User: The target is antibiotic biosynthesis monooxygenase from an unclassified Herbaspirillum.

Target sequence: MSSSSASSTSAVVFRVDKFVVPAASLDAFITRLRYVHAILVDLPGSVQRHILSQIGGDGEFNVVTFLEWADIDAMTAAVTHVQKRFAEDGFDPKKMVADLGIRADQGFYQKA

Starting nanobody sequence: EVQLVESGGGLVQAGGSLRLSCVASGIINSRSFLAWYRQPPGNERDWVATIIGSFTLYADSVKGRFTVSRDNAKNTLYLQMNSLEPEDTATYYCWDYSRQIWGQGTLVTVSS

Modelled complex:
């Protein structure tokens, strides 16, 4: 009867990374994040992308990135694509995070 | 410093099977984002399979033949490879996305 529109193969997934970014590192880090998000915009299954700056509250994370993907396949394909692009560019994200003094909390989520 | 060590590679005839292991010196659990990649001779490293939470994902070229799994008690990632083809010949690497680390690789050669 009624609602059968949702399929288990099309469940959206989210990647939410939270960062503690030293004030001196903010401009460099945000610039890199914008570059990465420009790569993501055209990838299959990219639904939403946000780079968020804290404007208040007692939370420790002053930068958050929010990515919505159409399904888990799209998200994992994007990980592979970005990894290849970083390798081609000679970019090491682990080194940048360490050099800028950034602490990161990476998470993958579904709607509850 | 966590390390990943692959094993189980070798020479196998087409149609045969191999099971690769990747032992981590750190904790692997249901929240780990782990993958297998392979690098065929003279080619770039290609994605093979991913396990994250309860999700397992496969490249089209290996679906139905390869199975990725994880044993958290042993901090080990597995790749069961069945119905091997000469085109599966490659060095196979395990990868921990969260730690941004690769194993050293294990060579699989599939003879016709």

All structures and binding outcomes discussed here are computed predictions, not measurements.

In the first trial, what do the binder substitutions F33V and L57T do?

Advisor: Together they are predicted to be strongly deleterious. In the starting design, F33 in CDR1 rests against the target's T76, V79 and F108, and L57 in CDR2 against its I72, D73 and T76. Both replacements are smaller and may leave those surfaces uncovered, but the variant cannot be placed reliably, and neither substitution can be singled out. The starting design remains the parent, the best design so far, on which each trial builds.

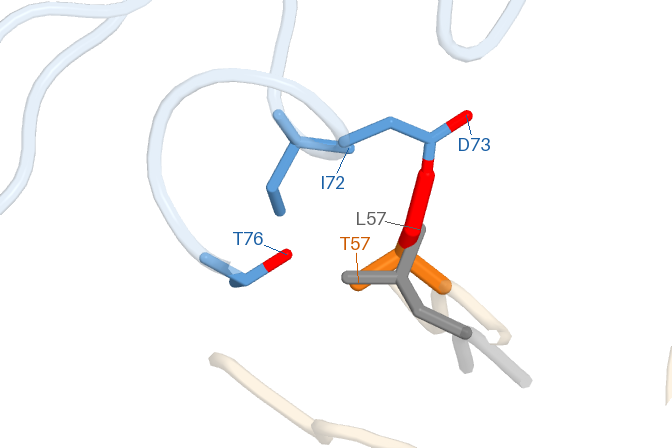
Binder L57T beside target I72, D73 and T76, with the old side chain gray, the new one orange and target residues blue. Only one of the repeated predictions is pictured each time, with dashes for its possible hydrogen bonds; the description keeps to bonds found in a majority of the models.

User: What about F55D with I101K?

Advisor: This variant comes out far behind in the prediction, with no dependable binding arrangement. The parent's F55 in CDR2 lies against target I72 and Q110, while I101 in CDR3 grazes target K94. Aspartate beside a hydrophobic residue could be costly, as could one lysine beside another.

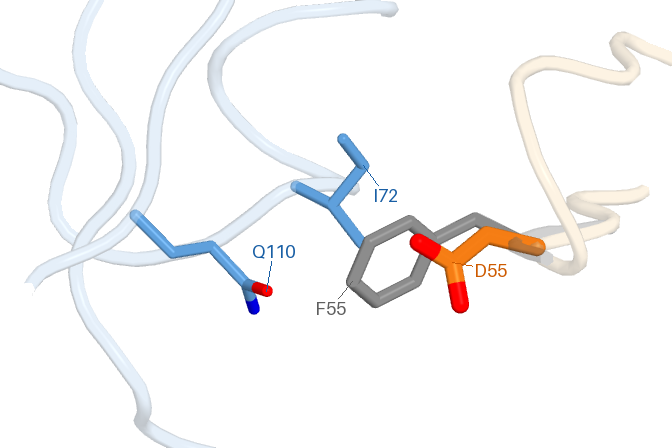
Binder F55D, overlaid on the parent's pose, near target I72 and Q110.

User: How do Y97F and S98N in CDR3 fare?

Advisor: The modelled interface improves, and both pass into the new parent. F97 keeps the ring's packing against target R15, V79, Q106 and F108 but, lacking a hydroxyl, loses the hydrogen bond to R15. N98 only brushes target Q106 and F108, where serine bonded to Q106. At target T80, a hydrogen bond from binder Y37 gives way to packing by binder W47. These hydrogen bonds therefore seem dispensable, though the source of the gain is unclear.

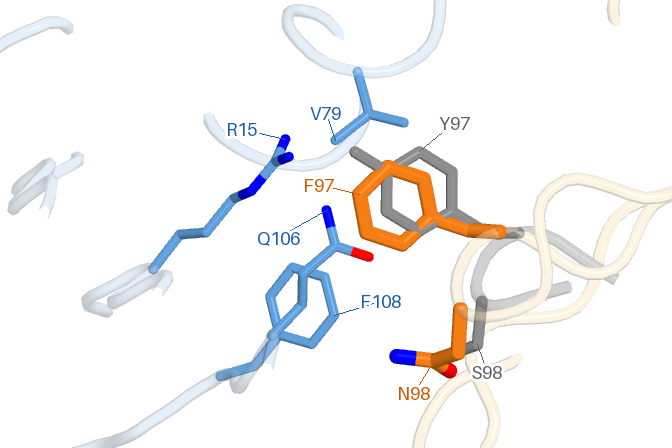
Binder Y97F and S98N with target R15, V79, Q106 and F108.

User: What happens with F55H and F97V?

Advisor: The pair is predicted to be neutral, so the parent stays. H55 keeps phenylalanine's contact with target I72 but not with T9. V97 reaches only target V79, giving up R15, Q106 and F108. The contacts do not explain why losing this much packing costs so little.

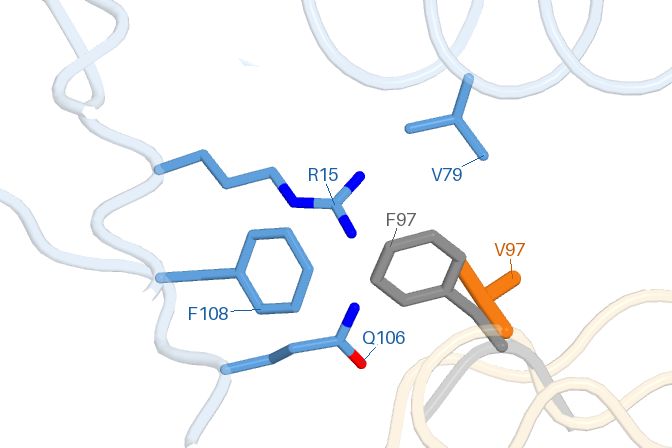
Binder F97V with target R15, V79, Q106 and F108.

User: And F97Y, N98T and I101V together?

Advisor: That design is less likely to bind, by the model, and is set aside. Y97 and T98 restore hydrogen bonds to target R15 and Q106, respectively. However, the ring at 97 leaves target F108, binder W95 leaves target V79, and the shorter V101 only skims target K94. The polar bonds may be too little compensation for the lost packing, since polar groups must shed water to form them.

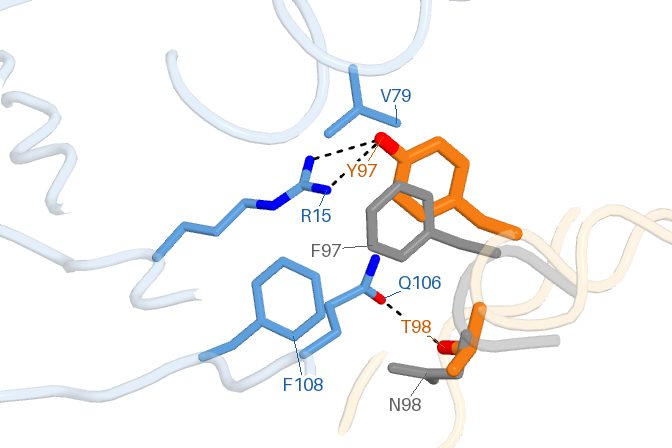
Binder F97Y and N98T facing target R15, V79, Q106 and F108.

User: What is the result of L57K with N98Q?

Advisor: The modelled interface deteriorates sharply, leaving no trustworthy placement. The parent's L57 sits against target I72, D73 and T76, whereas N98 has only glancing contact with target Q106 and F108. Lysine might in principle pair with D73, but partly burying its charge could cost more. A contribution from N98Q cannot be excluded.

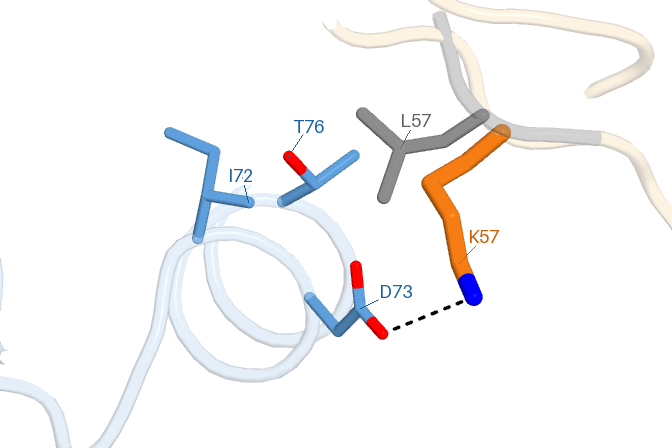
Binder L57K beside target I72, D73 and T76.

User: What does Q100W do on its own?

Advisor: It is predicted to be beneficial and joins the parent. Glutamine at this CDR3 position leans only on target K94, while tryptophan spreads across target Q83, F86, P93 and K94. Its broad ring plausibly suits the nonpolar faces of phenylalanine and proline. Elsewhere, binder F33 trades target T76 for M75, binder T50 picks up T76, and binder W95 and F97 lose target V79 and R15, respectively. The newly covered patch appears to outweigh those losses.

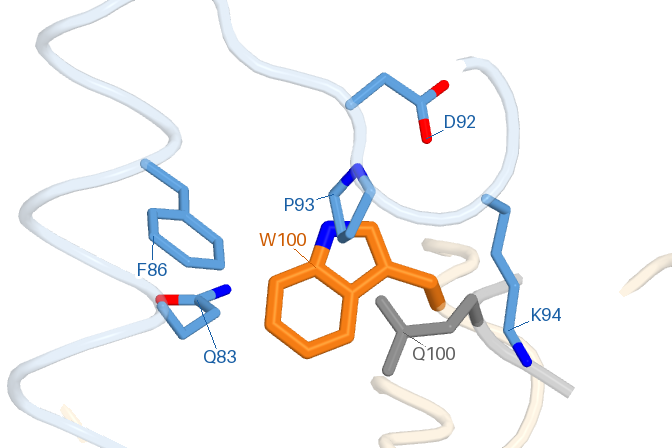
Binder Q100W with target Q83, F86, D92, P93 and K94.

User: How does F33E compare with that parent?

Advisor: It is much less likely to bind, by the model, and no convincing complex emerges. Binder F33 lies against target M75, V79 and F108, all hydrophobic. Glutamate removes the ring and brings a charge that these residues cannot balance, which is the probable cause.

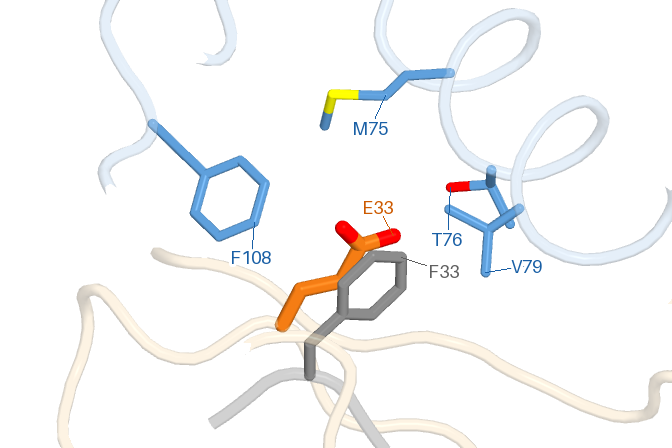
Binder F33E near target M75, T76, V79 and F108.

User: What about S30N, also in CDR1?

Advisor: It comes out level in the prediction and is not kept. Neither serine nor asparagine makes lasting contact with the target here, which fits the lack of an effect.

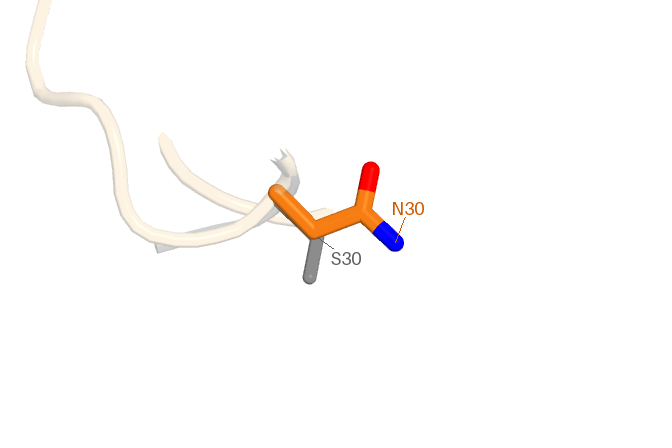
Binder S30N, with no target residue close enough to draw.

User: And L57I?

Advisor: This substitution is predicted to be neutral, and the parent retains leucine. Leucine touches target I72 and D73, while isoleucine touches T76 instead, and binder Y37 loses its packing against target T80. The position seems to accept a differently branched hydrophobic side chain of the same size.

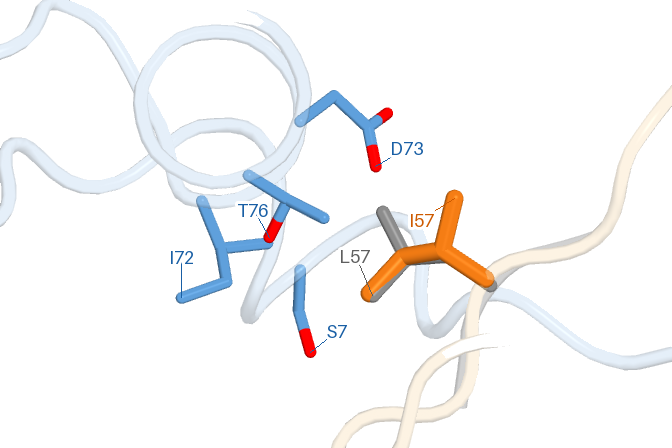
Binder L57I among target S7, I72, D73 and T76.

User: What follows from W95V in CDR3?

Advisor: The design falls far behind in the prediction. The parent's W95 lies against target Q83, and with valine the model finds no reliable way to seat the binder. A short branched side chain probably cannot fill the same space. Tryptophan may also support the binder's own loop, though its target contacts cannot show that.

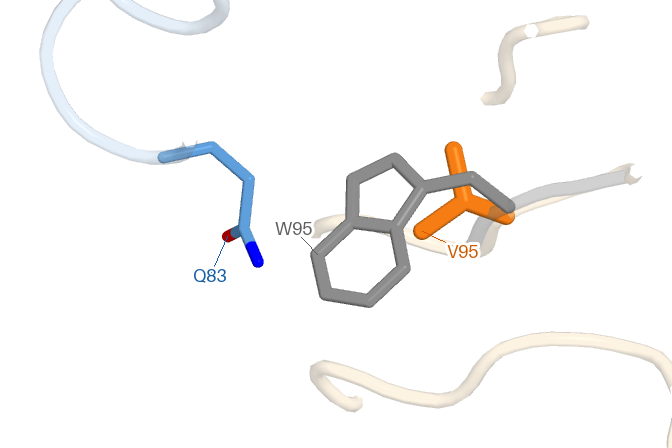
Binder W95V next to target Q83.

User: How does F55S turn out?

Advisor: It is about as likely to bind as the parent, by the model, and is not adopted. Serine only grazes target I72, where phenylalanine covers T9 and I72. The binder shifts: its Y37 gains packing and a hydrogen bond with target Q83, and its F97 reaches target T76, while its T50 and I52 lose target T76 and F108. These changes may offset each other, and a ring at 55 appears optional.

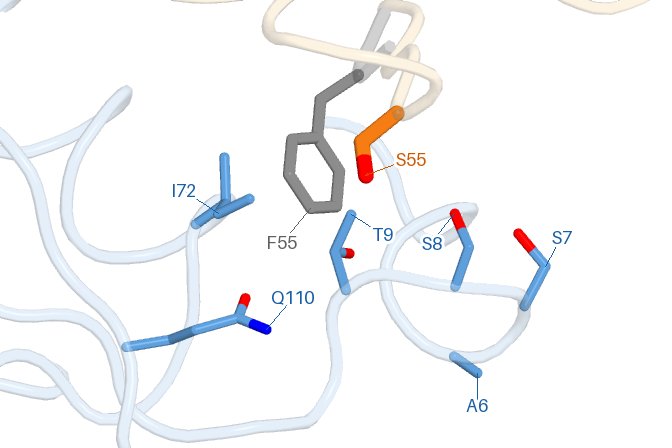
Binder F55S with target A6, S7, S8, T9, I72 and Q110.

User: What does the model make of W95Y?

Advisor: It is predicted to be deleterious, though less so than valine. Tyrosine still meets target Q83 and even adds a hydrogen bond to it. But binder W100 moves off target Q83 and F86 onto target V97 and Q106, and binder I101 settles against target K94. W95 stays, and one reading is that its larger ring helps keep W100 on its patch.

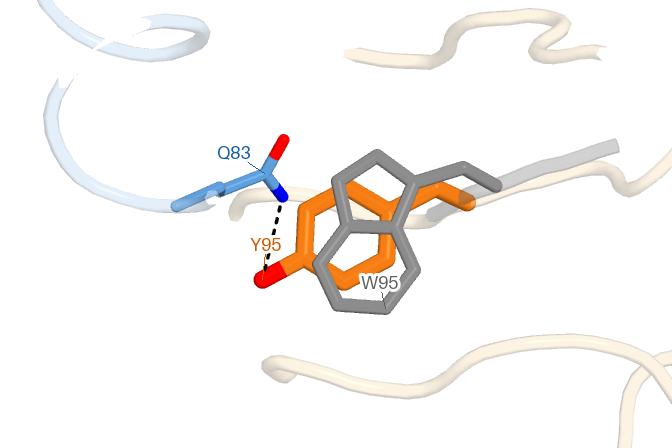
Binder W95Y next to target Q83.

User: What if F33Y is combined with L57I?

Advisor: The combination comes out ahead in the prediction and becomes the parent. Y33 keeps the ring against target V79 and F108, loses M75, and adds a hydrogen bond to target T76. I57 holds on to target I72 but not D73. Because L57I alone is neutral on the same parent, F33Y is the likelier source of the gain, although the two may cooperate.

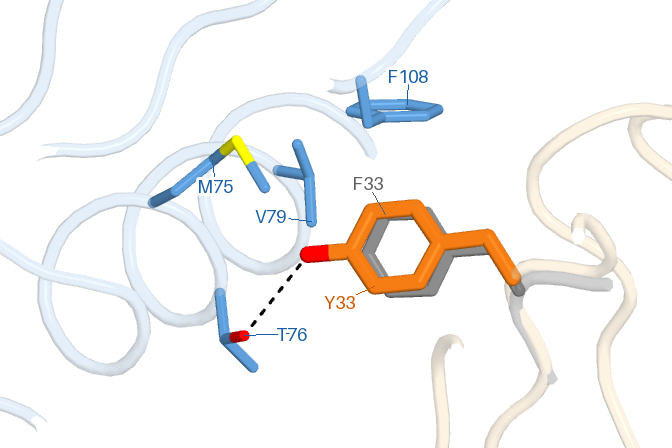
Binder F33Y with target M75, T76, V79 and F108.

User: How about Y33Q and F55L?

Advisor: They are predicted to be highly deleterious, and the variant's position on the target is uncertain. Glutamine can form hydrogen bonds, as Y33 does with target T76, but has no ring to lay against target V79 and F108. Binder position 55, beside target I72, tolerates even serine in an earlier parent, so suspicion falls mainly on Y33Q without being proven.

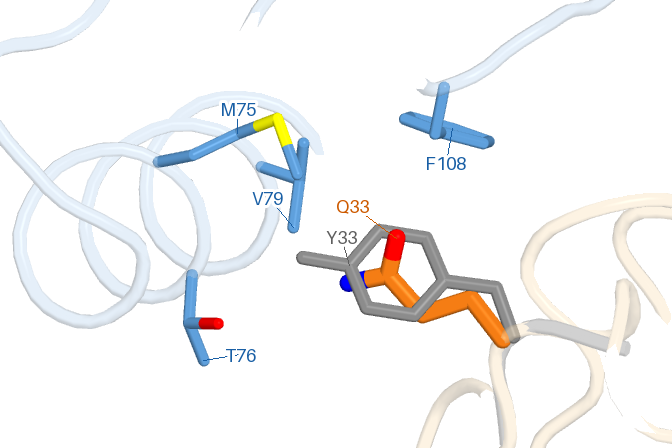
Binder Y33Q, overlaid on the parent's pose, near target M75, T76, V79 and F108.

User: What do F97V and W100Q do together?

Advisor: The modelled interface deteriorates greatly. V97 touches target V79, just as F97 does in this parent. Q100, however, only skims target P93 and K94, where tryptophan covers both along with Q83 and F86. Binder E44 also ends up near the similarly charged target E88. Given the earlier gain from Q100W, losing tryptophan probably explains much of the drop.

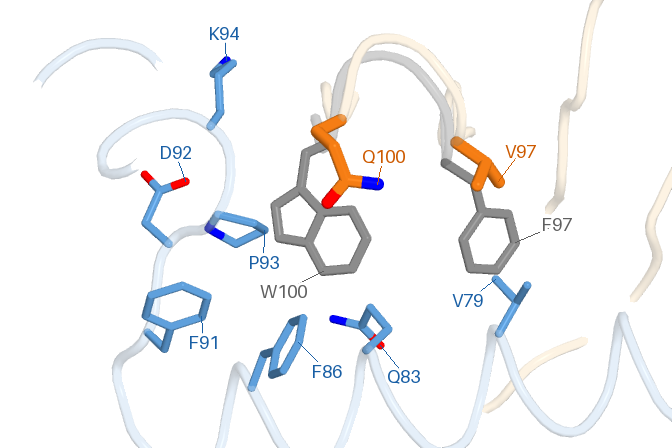
Binder W100Q and F97V with target V79, Q83, F86, F91, D92, P93 and K94.

User: What is the outcome for T50R, I52V and W95T?

Advisor: This design is far less likely to bind, by the model, which gives it no credible docking. In the parent, T50 lightly touches target T76, I52 rests on target F108, and W95 on target Q83. The other substitutions at 95 suggest that W95T could be enough to do the damage, but a bulky charged arginine and a shortened side chain at 52 may add to it.

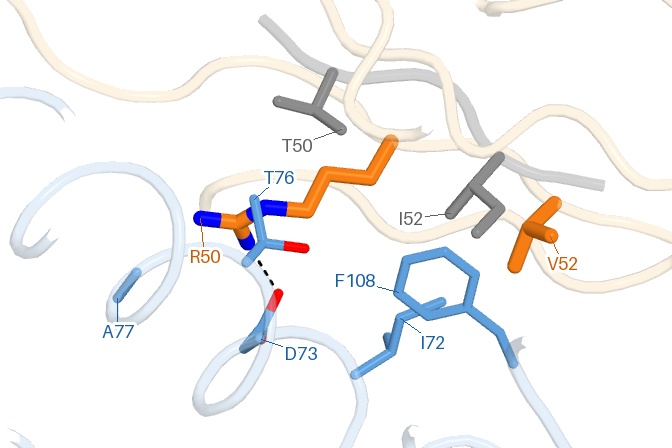
Binder I52V and T50R near target I72, D73, T76, A77 and F108.

User: And N29T, S32N and F55H?

Advisor: The modelled interface improves, and all three are kept. Binder positions 29 and 32 in CDR1 have no persistent target contact before or after. H55 preserves the packing against target I72 and adds a hydrogen bond to target Q110, which histidine's ring nitrogens allow. That is the most visible explanation, but F55H is never tried alone and is neutral alongside F97V, so indirect help from CDR1 remains possible.

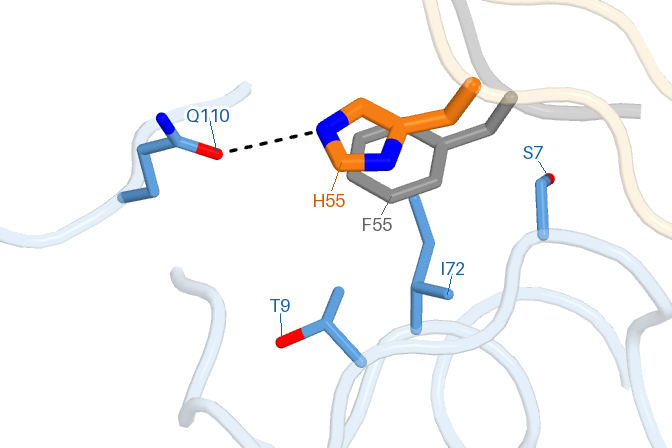
Binder F55H with target S7, T9, I72 and Q110.

User: Which design is best overall?

Advisor: The one from that trial, which comes out far ahead of the start in the prediction and has a confidently modelled interface. It carries N29T, S32N, F33Y, F55H, L57I, Y97F, S98N and Q100W.

Final sequence: EVQLVESGGGLVQAGGSLRLSCVASGIITSRNYLAWYRQPPGNERDWVATIIGSHTIYADSVKGRFTVSRDNAKNTLYLQMNSLEPEDTATYYCWDFNRWIWGQGTLVTVSS

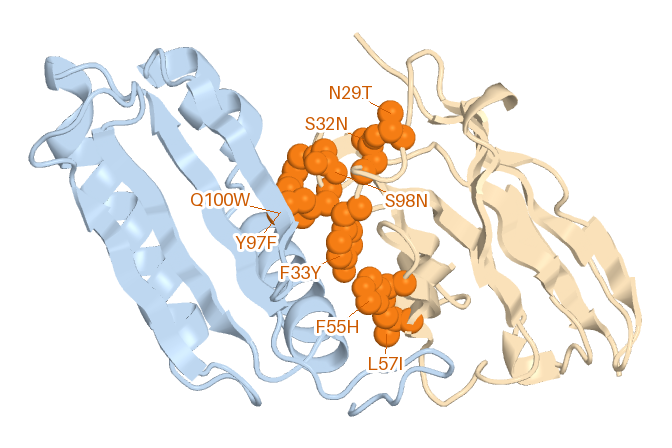
The whole final complex, with the target pale blue, the binder pale orange and side chains that differ from the start as orange spheres.

User: What does this target want from a binder?

Advisor: The predictions favor aromatic side chains over two target patches. Around target V79 and F108, they favor a ring at binder position 33, preferably tyrosine, accompanied by I52 and F97, though the need for a ring at 97 is less certain. Around target Q83, F86 and P93, they favor tryptophan at both 95 and 100, each supported by single substitutions. The binder's framework also takes part, with Y37 hydrogen bonding to target T80 and Q83, and W47 and W102 resting on target T76 and Q83, respectively.

Beside target I72, leucine or isoleucine suits binder position 57. Position 55 is more permissive, with histidine offering both packing and a bond to target Q110.

The predictions disfavor small or charged replacements for the ring at 33 and smaller side chains at 95 or 100. Designs with a new charge at 50, 55, 57 or 101 also fall behind, though always with other substitutions present. Added hydrogen bonds accompany predicted gains when the main aromatic packing survives, and do not rescue the designs that lose it.